Researcher: The target is the ArnR1-like winged helix-turn-helix domain-containing protein from Candidatus Methanomassiliicoccus intestinalis, and the binder is a nanobody.
Target sequence: MELDKHQQAMIKHLFKNGRMKKSEVYTVVPTGGNRARKLDEMKSWGFVTYDLRKYENNTTFVELTEKGKMIAQRLIEIDQISEGKVPENQVL
Starting nanobody: QVQLVESGGGLVQTGGSLRLSCAASGRTSKIVQTGWFRQAPGKEREFVSSIYTDAPITFYANSVKGRFTISRDNAKNTVYLQMNSLKAEDTAVYYCAAKVFLDDDDGSLYFEIYWGQGTQVTVSS

Computed backbone of the complex, before any changes:
């Protein structure tokens, strides 16, 4: 399993904003960036779940799993370290 | 802003028990993880235990496994540390710490750590 930059962006987007429509998850990835395949891969890895609302125009909602939230936190920490924004006594 | 207040410290004999509480107030919906640290005189602050807010995932330092249990009550915004079979080496000031999810005005995402003032635990023979 290997997360690319687009998959990382989708995970962080879900972490910040919570459960959302699949189309809203796609907004952080360029058209033609294999958005559907990349999100489906993350579902297969257990990072996200889908909730299909058949009576809402077959709208699919996406939410991070517990594992997905843990991955998101690590990605944000990596960004924070690379930007020099790590507070002293970071031990959690 | 998040404020943390520890309570439940005190004097106890070897083999005894204490329960520490960490009550959080303020922007508590942004807390992703809460933990306990301790510092004995002349020593560095060390990790004791932590728990995730949204998952039943806990961590323990090897020195406390089997004796200490961390738990949470999200309705009360409170995390507990049940300390059993206390030993002299458990004597320390115990600090509650919370990892808080934040974003900057520029949209950058990050975590900050907020600390309580500490509560003294003294284990005597």
């Amino acid at each position: 399993m290997e997360l690319d930059k687009h998959q990382q962006a989708m995970i962080k987007h879900l972490f910040k904003n919570g459960r959302m429509k699949k189309s809203e998850v796609y907004t952080v990835v360029p058209t033609g960036g294999n958005r559907a395949r990349k999100l489906d891969e993350m579902k297969s890895w257990g990072f996200v779940t889908y909730d299909l609302r058949k009576y809402e125009n077959n709208t699919t909602f996406v939410e991070l799993t517990e594992k997905g939230k843990m991955i998101a936190q690590r990605l944000i920490e990596i960004d924070q370290i690379s930007e020099g924004k790590v507070p002293e006594n970071q031990v959690l | 802003q998040v404020q943390l207040v520890e309570s439940g410290g005190g004097l106890v004999q070897t083999g005894g028990s204490l329960r520490l509480s960490c009550a959080a107030s303020g922007r508590t919906s942004k807390i992703v993880q809460t933990g306990w640290f301790r510092q004995a005189p002349g020593k560095e602050r060390e990790f004791v235990s932590s728990i995730y807010t949204d998952a039943p995932i806990t961590f323990y330092a090897n020195s406390v496994k089997g004796r200490f249990t961390i738990s949470r009550d999200n309705a009360k915004n409170t995390v507990y540390l049940q300390m059993n079979s206390l030993k002299a080496e458990d004597t320390a000031v115990y600090y509650c710490a919370a990892k808080v999810f934040l974003d900057d005005d520029d949209g950058s995402l990050y975590f900050e750590i907020y600390w309580g003032q500490g509560t003294q635990v003294t284990v005597s023979s």
How does the starting design sit?

Modeller: Everything here, poses and binding effects alike, is inferred by computation; none of it has been observed in an experiment. Residues are numbered sequentially along each chain, so nanobody numbers may differ from antibody schemes.

In the model, the nanobody covers two helical stretches of the target and the loop at its C-terminal end. CDR3 does most of the work. Binder Phe101, Leu109 and Phe111 lie against a greasy patch that includes target Phe15 and Ile76, while Tyr110 rests on target Gln80. Around them are charge pairs: binder Lys99 with target Glu77, Asp103 with target Lys16, and Asp104 with target Lys85. CDR2 lies along the target helix holding Glu66, Lys69, Met70 and Arg74. Binder Phe37, Lys99 and Ile113 meet target Leu92, the last residue of the chain.

Researcher: Start near the end of CDR3, with valine in place of Ile113. What happens?

Modeller: Ile113 rests against target Leu92. With the mutation, predicted binding is unchanged, and the starting design remains the running best. Val113 makes only light contact with target Asn89 and Val91, while binder Trp115 now reaches Val91. Valine is a slightly smaller greasy residue, so the trade is probably close to even.

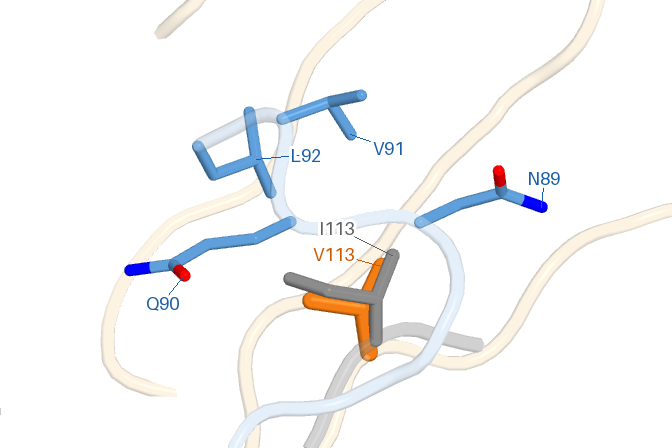
Valine in place of Ile113, with target Asn89, Gln90, Val91 and Leu92; the old side chain is gray, the new one orange and the target blue. These views use one predicted model apiece and draw its polar contacts as dashes; some don't hold up in repeat predictions, and the text doesn't count them.

Researcher: Next is CDR1, with threonine in place of Gln33.

Modeller: Gln33 has only a slight contact with target Leu92. Computed binding stays level, so the mutation is not carried forward. Thr33 sits more firmly against Leu92, and binder Lys99 gains a hydrogen bond to target Gln73. These look like small gains at the edge of the interface, and the contacts don't explain why they add nothing overall.

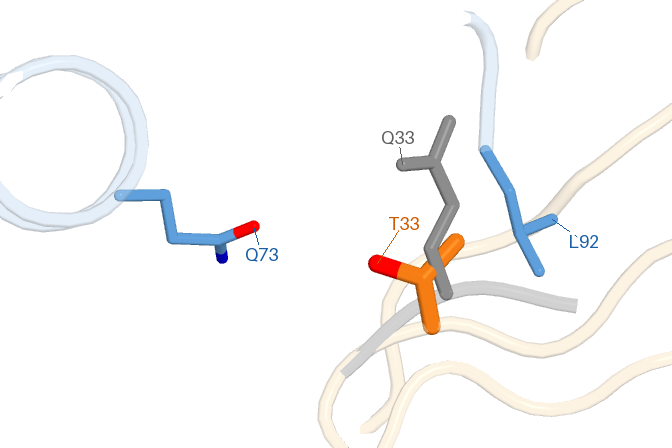
Threonine in place of Gln33, with target Gln73 and Leu92.

Researcher: Now the middle of the CDR3 contact: arginine in place of Phe111.

Modeller: Phe111 lies against target Phe15, Gln73, Ile76 and Glu77, and its backbone hydrogen-bonds to target Gln80. Predicted binding is far weaker, and the running best stays as it was. The model no longer settles on a way for this variant to dock, so no new contacts can be trusted. A likely reason is that a charged side chain is a poor substitute for a greasy ring beside Phe15 and Ile76.

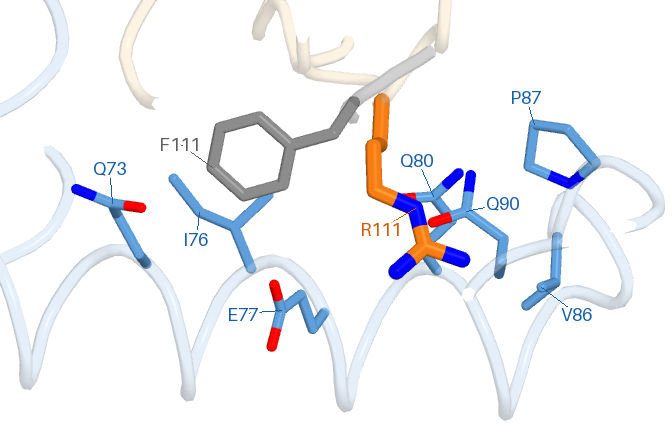
Arginine in place of Phe111, laid onto the earlier design's pose, with target Gln73, Ile76, Glu77, Gln80, Val86, Pro87 and Gln90.

Researcher: The next variant pairs two CDR3 mutations: asparagine in place of Ser108 and tyrosine in place of Phe111.

Modeller: Ser108 lightly touches target Glu83 and Lys85; Phe111 has the central contacts just described. Together the mutations are predicted to weaken binding severely, and neither is kept. Again the docking is too uncertain to read contacts from. Tyrosine keeps the aromatic ring but adds a polar hydroxyl, which may suit the greasy patch poorly. Since the two changes arrive together, the loss can't be assigned to either one.

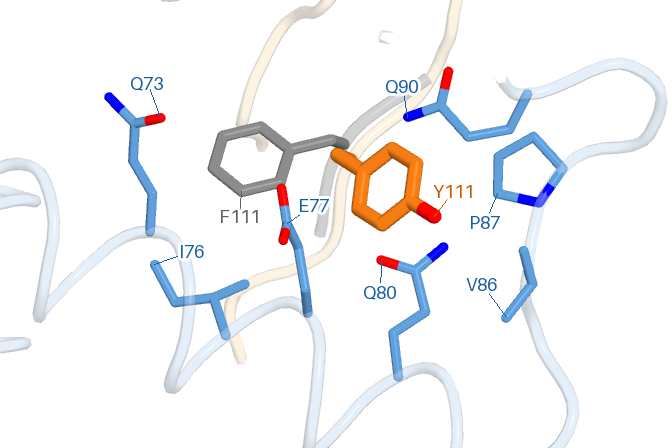
Tyrosine in place of Phe111, with target Gln73, Ile76, Glu77, Gln80, Val86, Pro87 and Gln90.

Researcher: Another pair: aspartate in place of Ser50 in CDR2, and arginine in place of Phe111.

Modeller: Ser50 just reaches target Leu92, while Phe111 holds its place in the greasy patch. Computed binding goes down sharply, and the running best is untouched. No dependable pose emerges. Arginine at 111 gives a similarly large loss by itself, so it may account for this one; what aspartate at 50 does remains hidden.

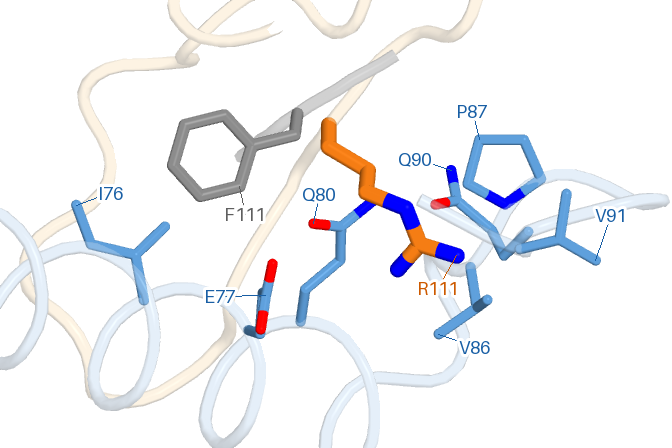
Arginine in place of Phe111, laid onto the earlier design's pose, with target Ile76, Glu77, Gln80, Val86, Pro87, Gln90 and Val91.

Researcher: What about serine in place of Ala98, at the start of CDR3?

Modeller: Ala98 has a faint contact with target Leu92. Predicted binding is unchanged, and alanine stays in the running best. Ser98 makes the same faint contact. The two side chains are both small, and with so little contact here the added hydroxyl probably has little to act on.

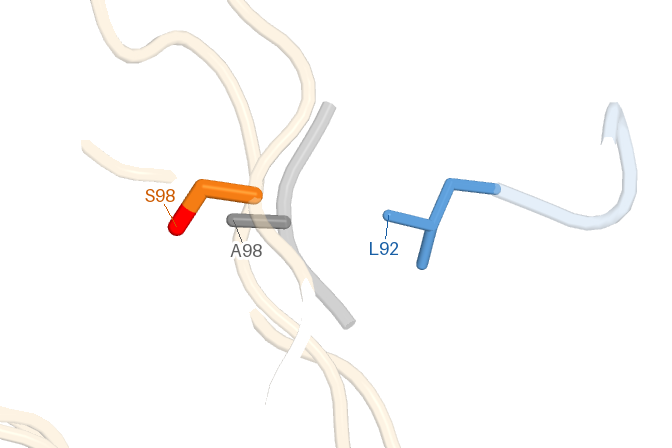
Serine in place of Ala98, with target Leu92.

Researcher: Then two neighbours change at once: serine in place of Tyr110 and valine in place of Phe111.

Modeller: Tyr110 lies against target Gln80, beside Phe111 and its greasy contacts. The double variant is predicted to bind much more weakly, so both aromatic residues stay. The model finds no reliable docking for it. Both replacements are much smaller and lack a ring, which probably leaves the target surface poorly covered. The pair doesn't show how much each mutation costs.

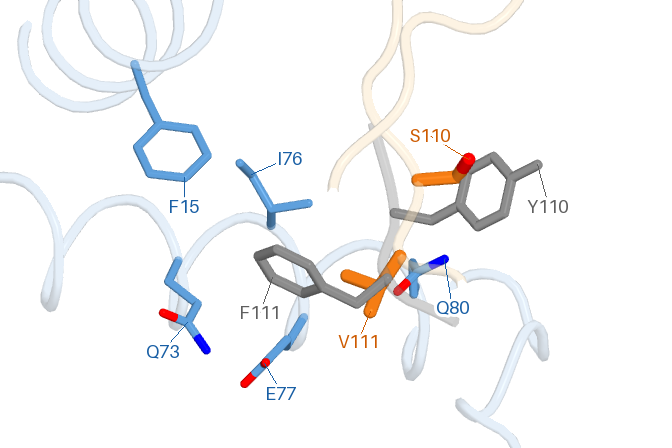
Serine in place of Tyr110 and valine in place of Phe111, with target Phe15, Gln73, Ile76, Glu77 and Gln80.

Researcher: Consider Leu109 alone, with threonine in its place.

Modeller: Leu109 rests on target Lys16 and Ile76. Predicted binding is strongly reduced, and leucine remains. The variant's pose is too unsure to give new contacts. Threonine is smaller and more polar, so it probably makes a weaker partner for Ile76 and for the carbon chain of Lys16.

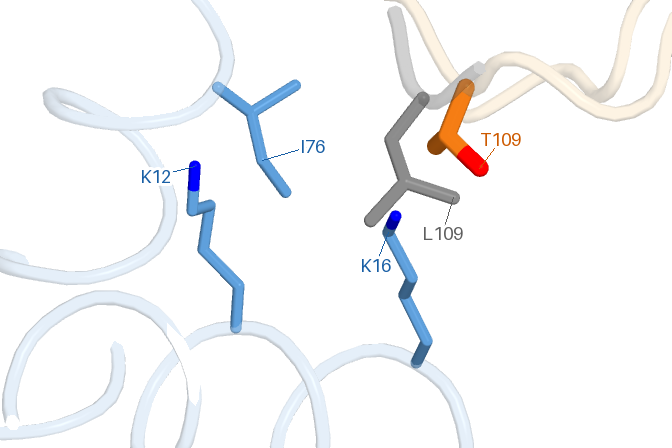
Threonine in place of Leu109, with target Lys12, Lys16 and Ile76.

Researcher: Over in CDR2, serine in place of Ala55?

Modeller: Ala55 sits against target Glu66. Computed binding holds steady, and the running best keeps its alanine. Ser55 keeps the contact with Glu66, though binder Tyr52 loses its hydrogen bond to target Arg74. Alanine and serine are close in size, which may be why so little changes; the contacts don't show what offsets the lost bond.

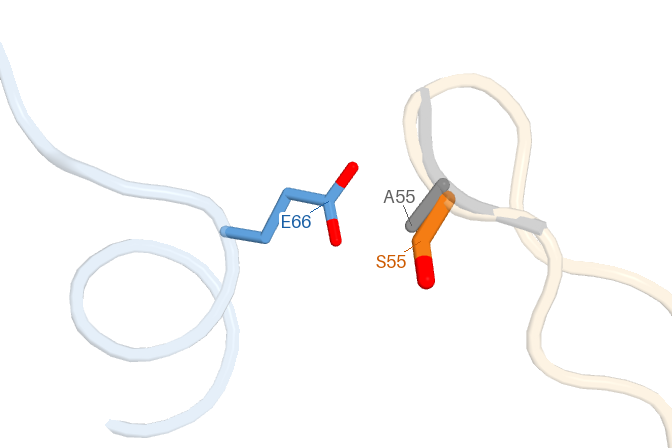
Serine in place of Ala55, with target Glu66.

Researcher: Back in CDR3, valine in place of Tyr110, with Phe111 left alone.

Modeller: Tyr110 covers target Gln80. This single mutation is predicted to weaken binding greatly, and tyrosine stays. The model can't place the variant with any assurance. Valine lacks tyrosine's size, ring and hydroxyl, so it probably covers Gln80 less well. It also shows that position 110 matters by itself, at least for this replacement.

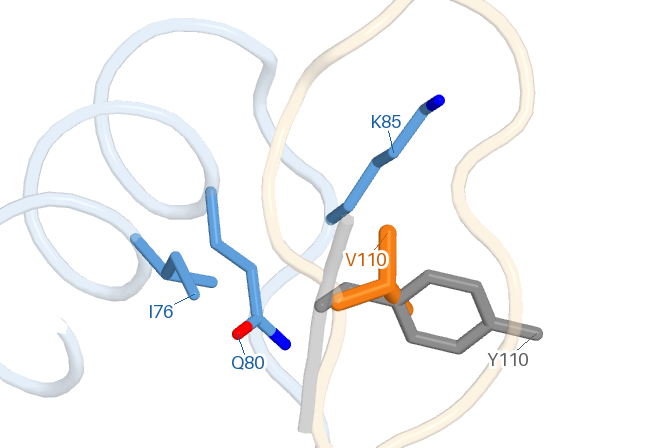
Valine in place of Tyr110, laid onto the earlier design's pose, with target Ile76, Gln80 and Lys85.

Researcher: Glutamate in place of Leu109 would put a negative charge near target lysines. How does it fare?

Modeller: The leucine it replaces contacts target Lys16 and Ile76. Predicted binding is much weaker, and the mutation is dropped. No credible pose remains to show whether glutamate meets a lysine. Any attraction to the lysines evidently doesn't make up for the loss; as with threonine, the likely problem is a polar side chain where Ile76 favours a greasy one.

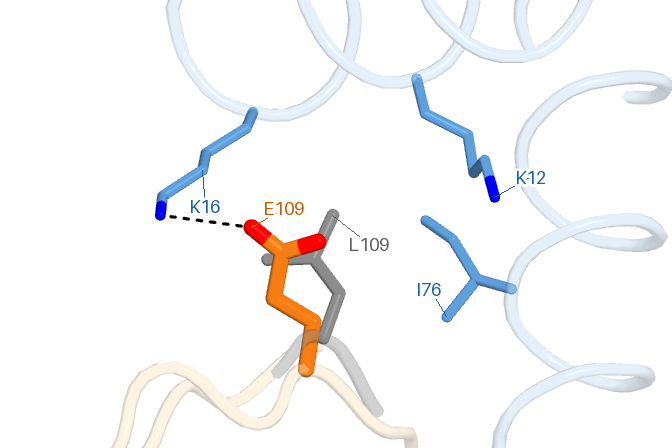
Glutamate in place of Leu109, with target Lys12, Lys16 and Ile76.

Researcher: Next, arginine in place of Lys99 together with threonine in place of Leu109.

Modeller: Lys99 forms a salt bridge with target Glu77 and a hydrogen bond to the backbone of target Leu92, although its positive charge also lies near target Arg74. Leu109 has its usual greasy contacts. Predicted binding falls steeply for the pair, and the running best keeps both residues. The docking is again unresolved. Threonine at 109 produces a large loss alone, so this variant says little about whether arginine could serve at 99.

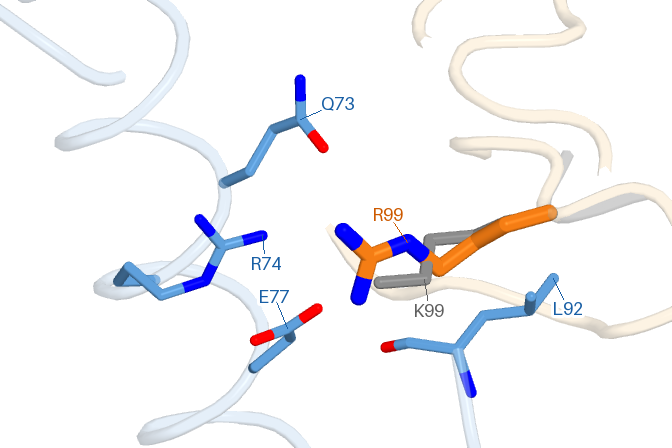
Arginine in place of Lys99, laid onto the earlier design's pose, with target Gln73, Arg74, Glu77 and Leu92.

Researcher: Now asparagine in place of Asp106 and glycine in place of Ser108.

Modeller: Asp106 only grazes target Lys85, and Ser108 grazes Glu83 and Lys85. Computed binding is unchanged, and neither mutation is taken up. Both new residues lack a steady contact with the target. The original contacts are slight, so there is probably little to lose, even with one negative charge removed.

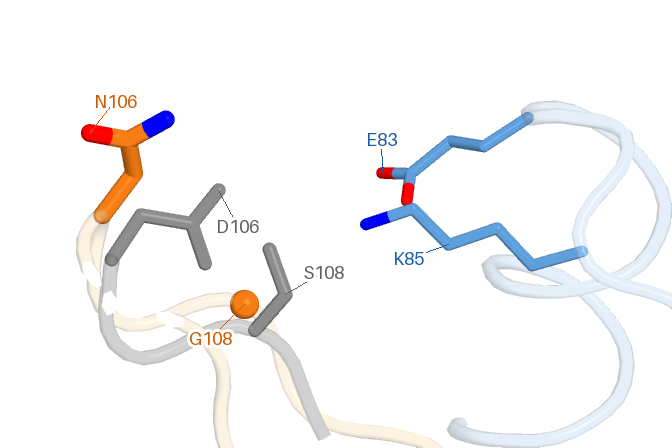
Asparagine in place of Asp106 and glycine in place of Ser108, with target Glu83 and Lys85.

Researcher: What does glutamate do in place of Phe101?

Modeller: Phe101 contacts target Phe15, Lys16 and Ile76. Predicted binding is heavily reduced, and phenylalanine stays in the running best. The variant has no trustworthy pose. Glutamate could in principle attract Lys16, but a charged group is probably a poor neighbour for Phe15 and Ile76.

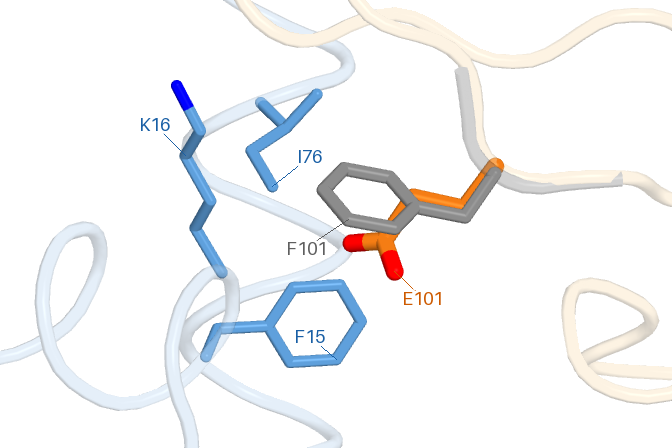
Glutamate in place of Phe101, laid onto the earlier design's pose, with target Phe15, Lys16 and Ile76.

Researcher: Return to CDR2, with isoleucine in place of Ala55.

Modeller: Ala55 contacts target Glu66. Here predicted binding is improved, a plain gain, and Ile55 enters the running best. It keeps the contact with Glu66 and adds one with target Lys69. The larger greasy side chain probably covers more of the carbon chains of these two residues, something the similarly small serine can't do.

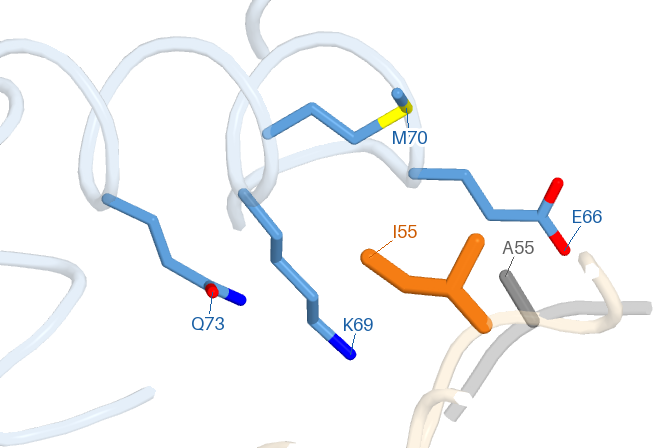
Isoleucine in place of Ala55, with target Glu66, Lys69, Met70 and Gln73.

Researcher: With Ile55 in place, try leucine for Phe101.

Modeller: Phe101 still faces the patch around target Phe15, Lys16 and Ile76. The mutation is predicted to strengthen binding, again plainly, and Leu101 joins Ile55 in the running best. Leu101 keeps Phe15 and Lys16 but gives up Ile76. Elsewhere, binder Lys30 gains a hydrogen bond to the backbone of Lys16, Val32 meets Phe15, and Tyr52 meets Gln73. Leucine stays greasy while being less bulky than phenylalanine, which may let the neighbouring loops settle closer.

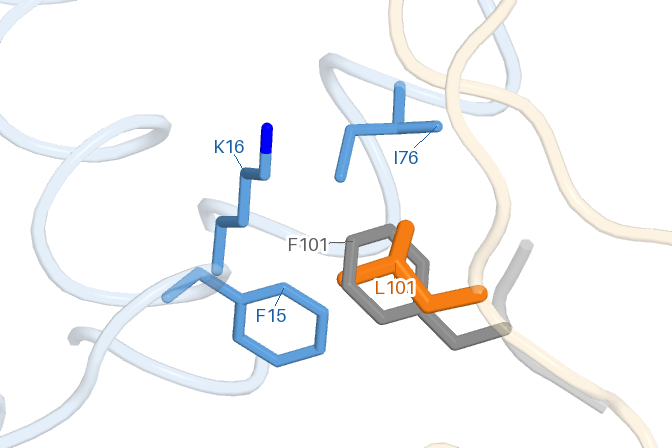
Leucine in place of Phe101, with target Phe15, Lys16 and Ile76.

Researcher: Glycine in place of Ser50 is next, on that updated design.

Modeller: Ser50 has no more than a slight contact with target Leu92. Even so, predicted binding is far weaker, and serine stays. Gly50 has no steady contact, the whole pose shifts, and binder Leu109 loses its contact with target Lys12. The lost contacts look too small to explain such a drop. Glycine's extra flexibility might disturb CDR2, but that is only a possibility.

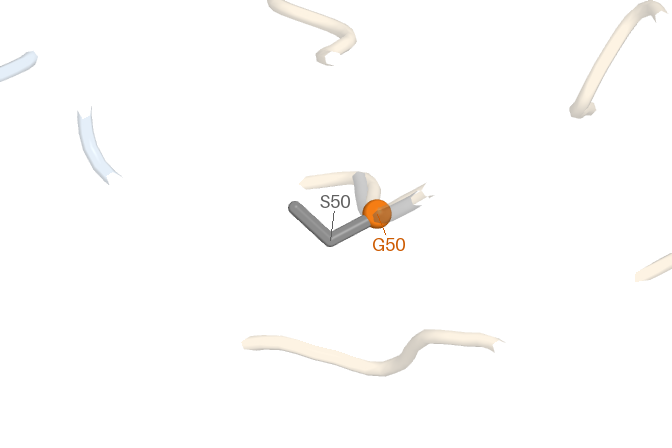
Glycine in place of Ser50, with the old binder laid onto the new pose; no target residue is close enough to be drawn.

Researcher: Now two mutations together: arginine in place of Ile57 in CDR2, and valine in place of Ile113.

Modeller: Ile57 lies on target Met70, while Ile113 in the current pose touches target Pro87 and Gln90. Computed binding goes up plainly, and both mutations are carried forward. Arg57 still covers Met70, Val113 keeps Gln90, and binder Trp115 gains Val91. Arginine's long carbon chain can probably replace isoleucine against Met70, but the contacts don't show where the gain comes from. Valine at 113 makes no difference in the starting design, which hints at Arg57 without proving it, because the background has changed.

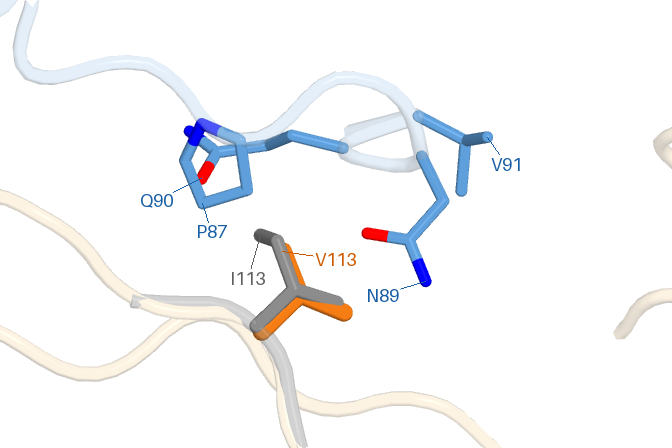
Valine in place of Ile113, with target Pro87, Asn89, Gln90 and Val91.

Researcher: Which design stands at the end, and how does it compare with the start?

Modeller: The last variant is the overall best. It carries isoleucine in place of Ala55, arginine in place of Ile57, leucine in place of Phe101 and valine in place of Ile113. Its predicted binding is far stronger than the starting design's, and its modelled pose is confident.
Final nanobody: QVQLVESGGGLVQTGGSLRLSCAASGRTSKIVQTGWFRQAPGKEREFVSSIYTDIPRTFYANSVKGRFTISRDNAKNTVYLQMNSLKAEDTAVYYCAAKVLLDDDDGSLYFEVYWGQGTQVTVSS

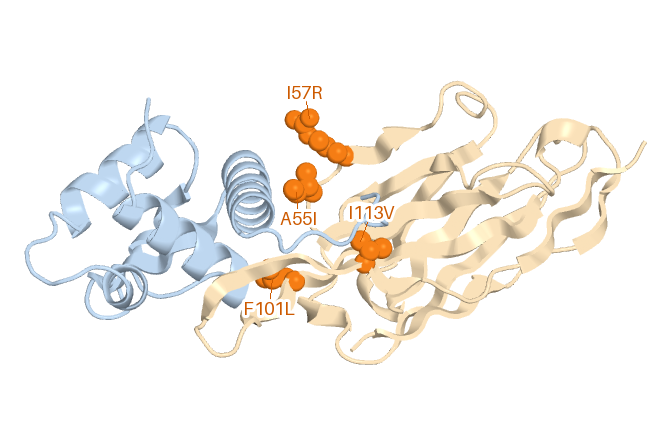
The whole final complex, with the target pale blue, the binder pale orange and the side chains that differ from the start as orange spheres.

Researcher: So what does this target want from a binder?

Modeller: The predictions favor a greasy CDR3 centre against target Phe15, Lys16 and Ile76. Position 109 wants leucine, as both threonine and glutamate are costly there. Position 101 also wants a greasy residue: leucine does better than phenylalanine, and glutamate fails. Phenylalanine is the safest choice at 111. Arginine alone is very costly there, while tyrosine and valine were tried only alongside other mutations. Position 110 favors tyrosine over valine, facing Gln80.

In CDR2, a larger greasy side chain at 55 suits the surface around Glu66 and Lys69, whereas serine adds nothing over alanine. Arginine at 57 looks promising over Met70, though its effect isn't separated from that of Val113. Glycine at 50 is best avoided despite the faint contact there.

Around the centre, opposite charges are worth keeping: binder Lys99 with Glu77, Asp103 with Lys16, and Asp104 with Lys85. That advice rests on the modelled contacts, since the two aspartates are never changed and Lys99 changes only alongside Leu109. The edge is more forgiving, with the mutations at 33 and 98, and the joint change at 106 and 108, making no predicted difference. The main thing to avoid is putting charged or polar groups into the greasy centre, even when a target lysine lies close by.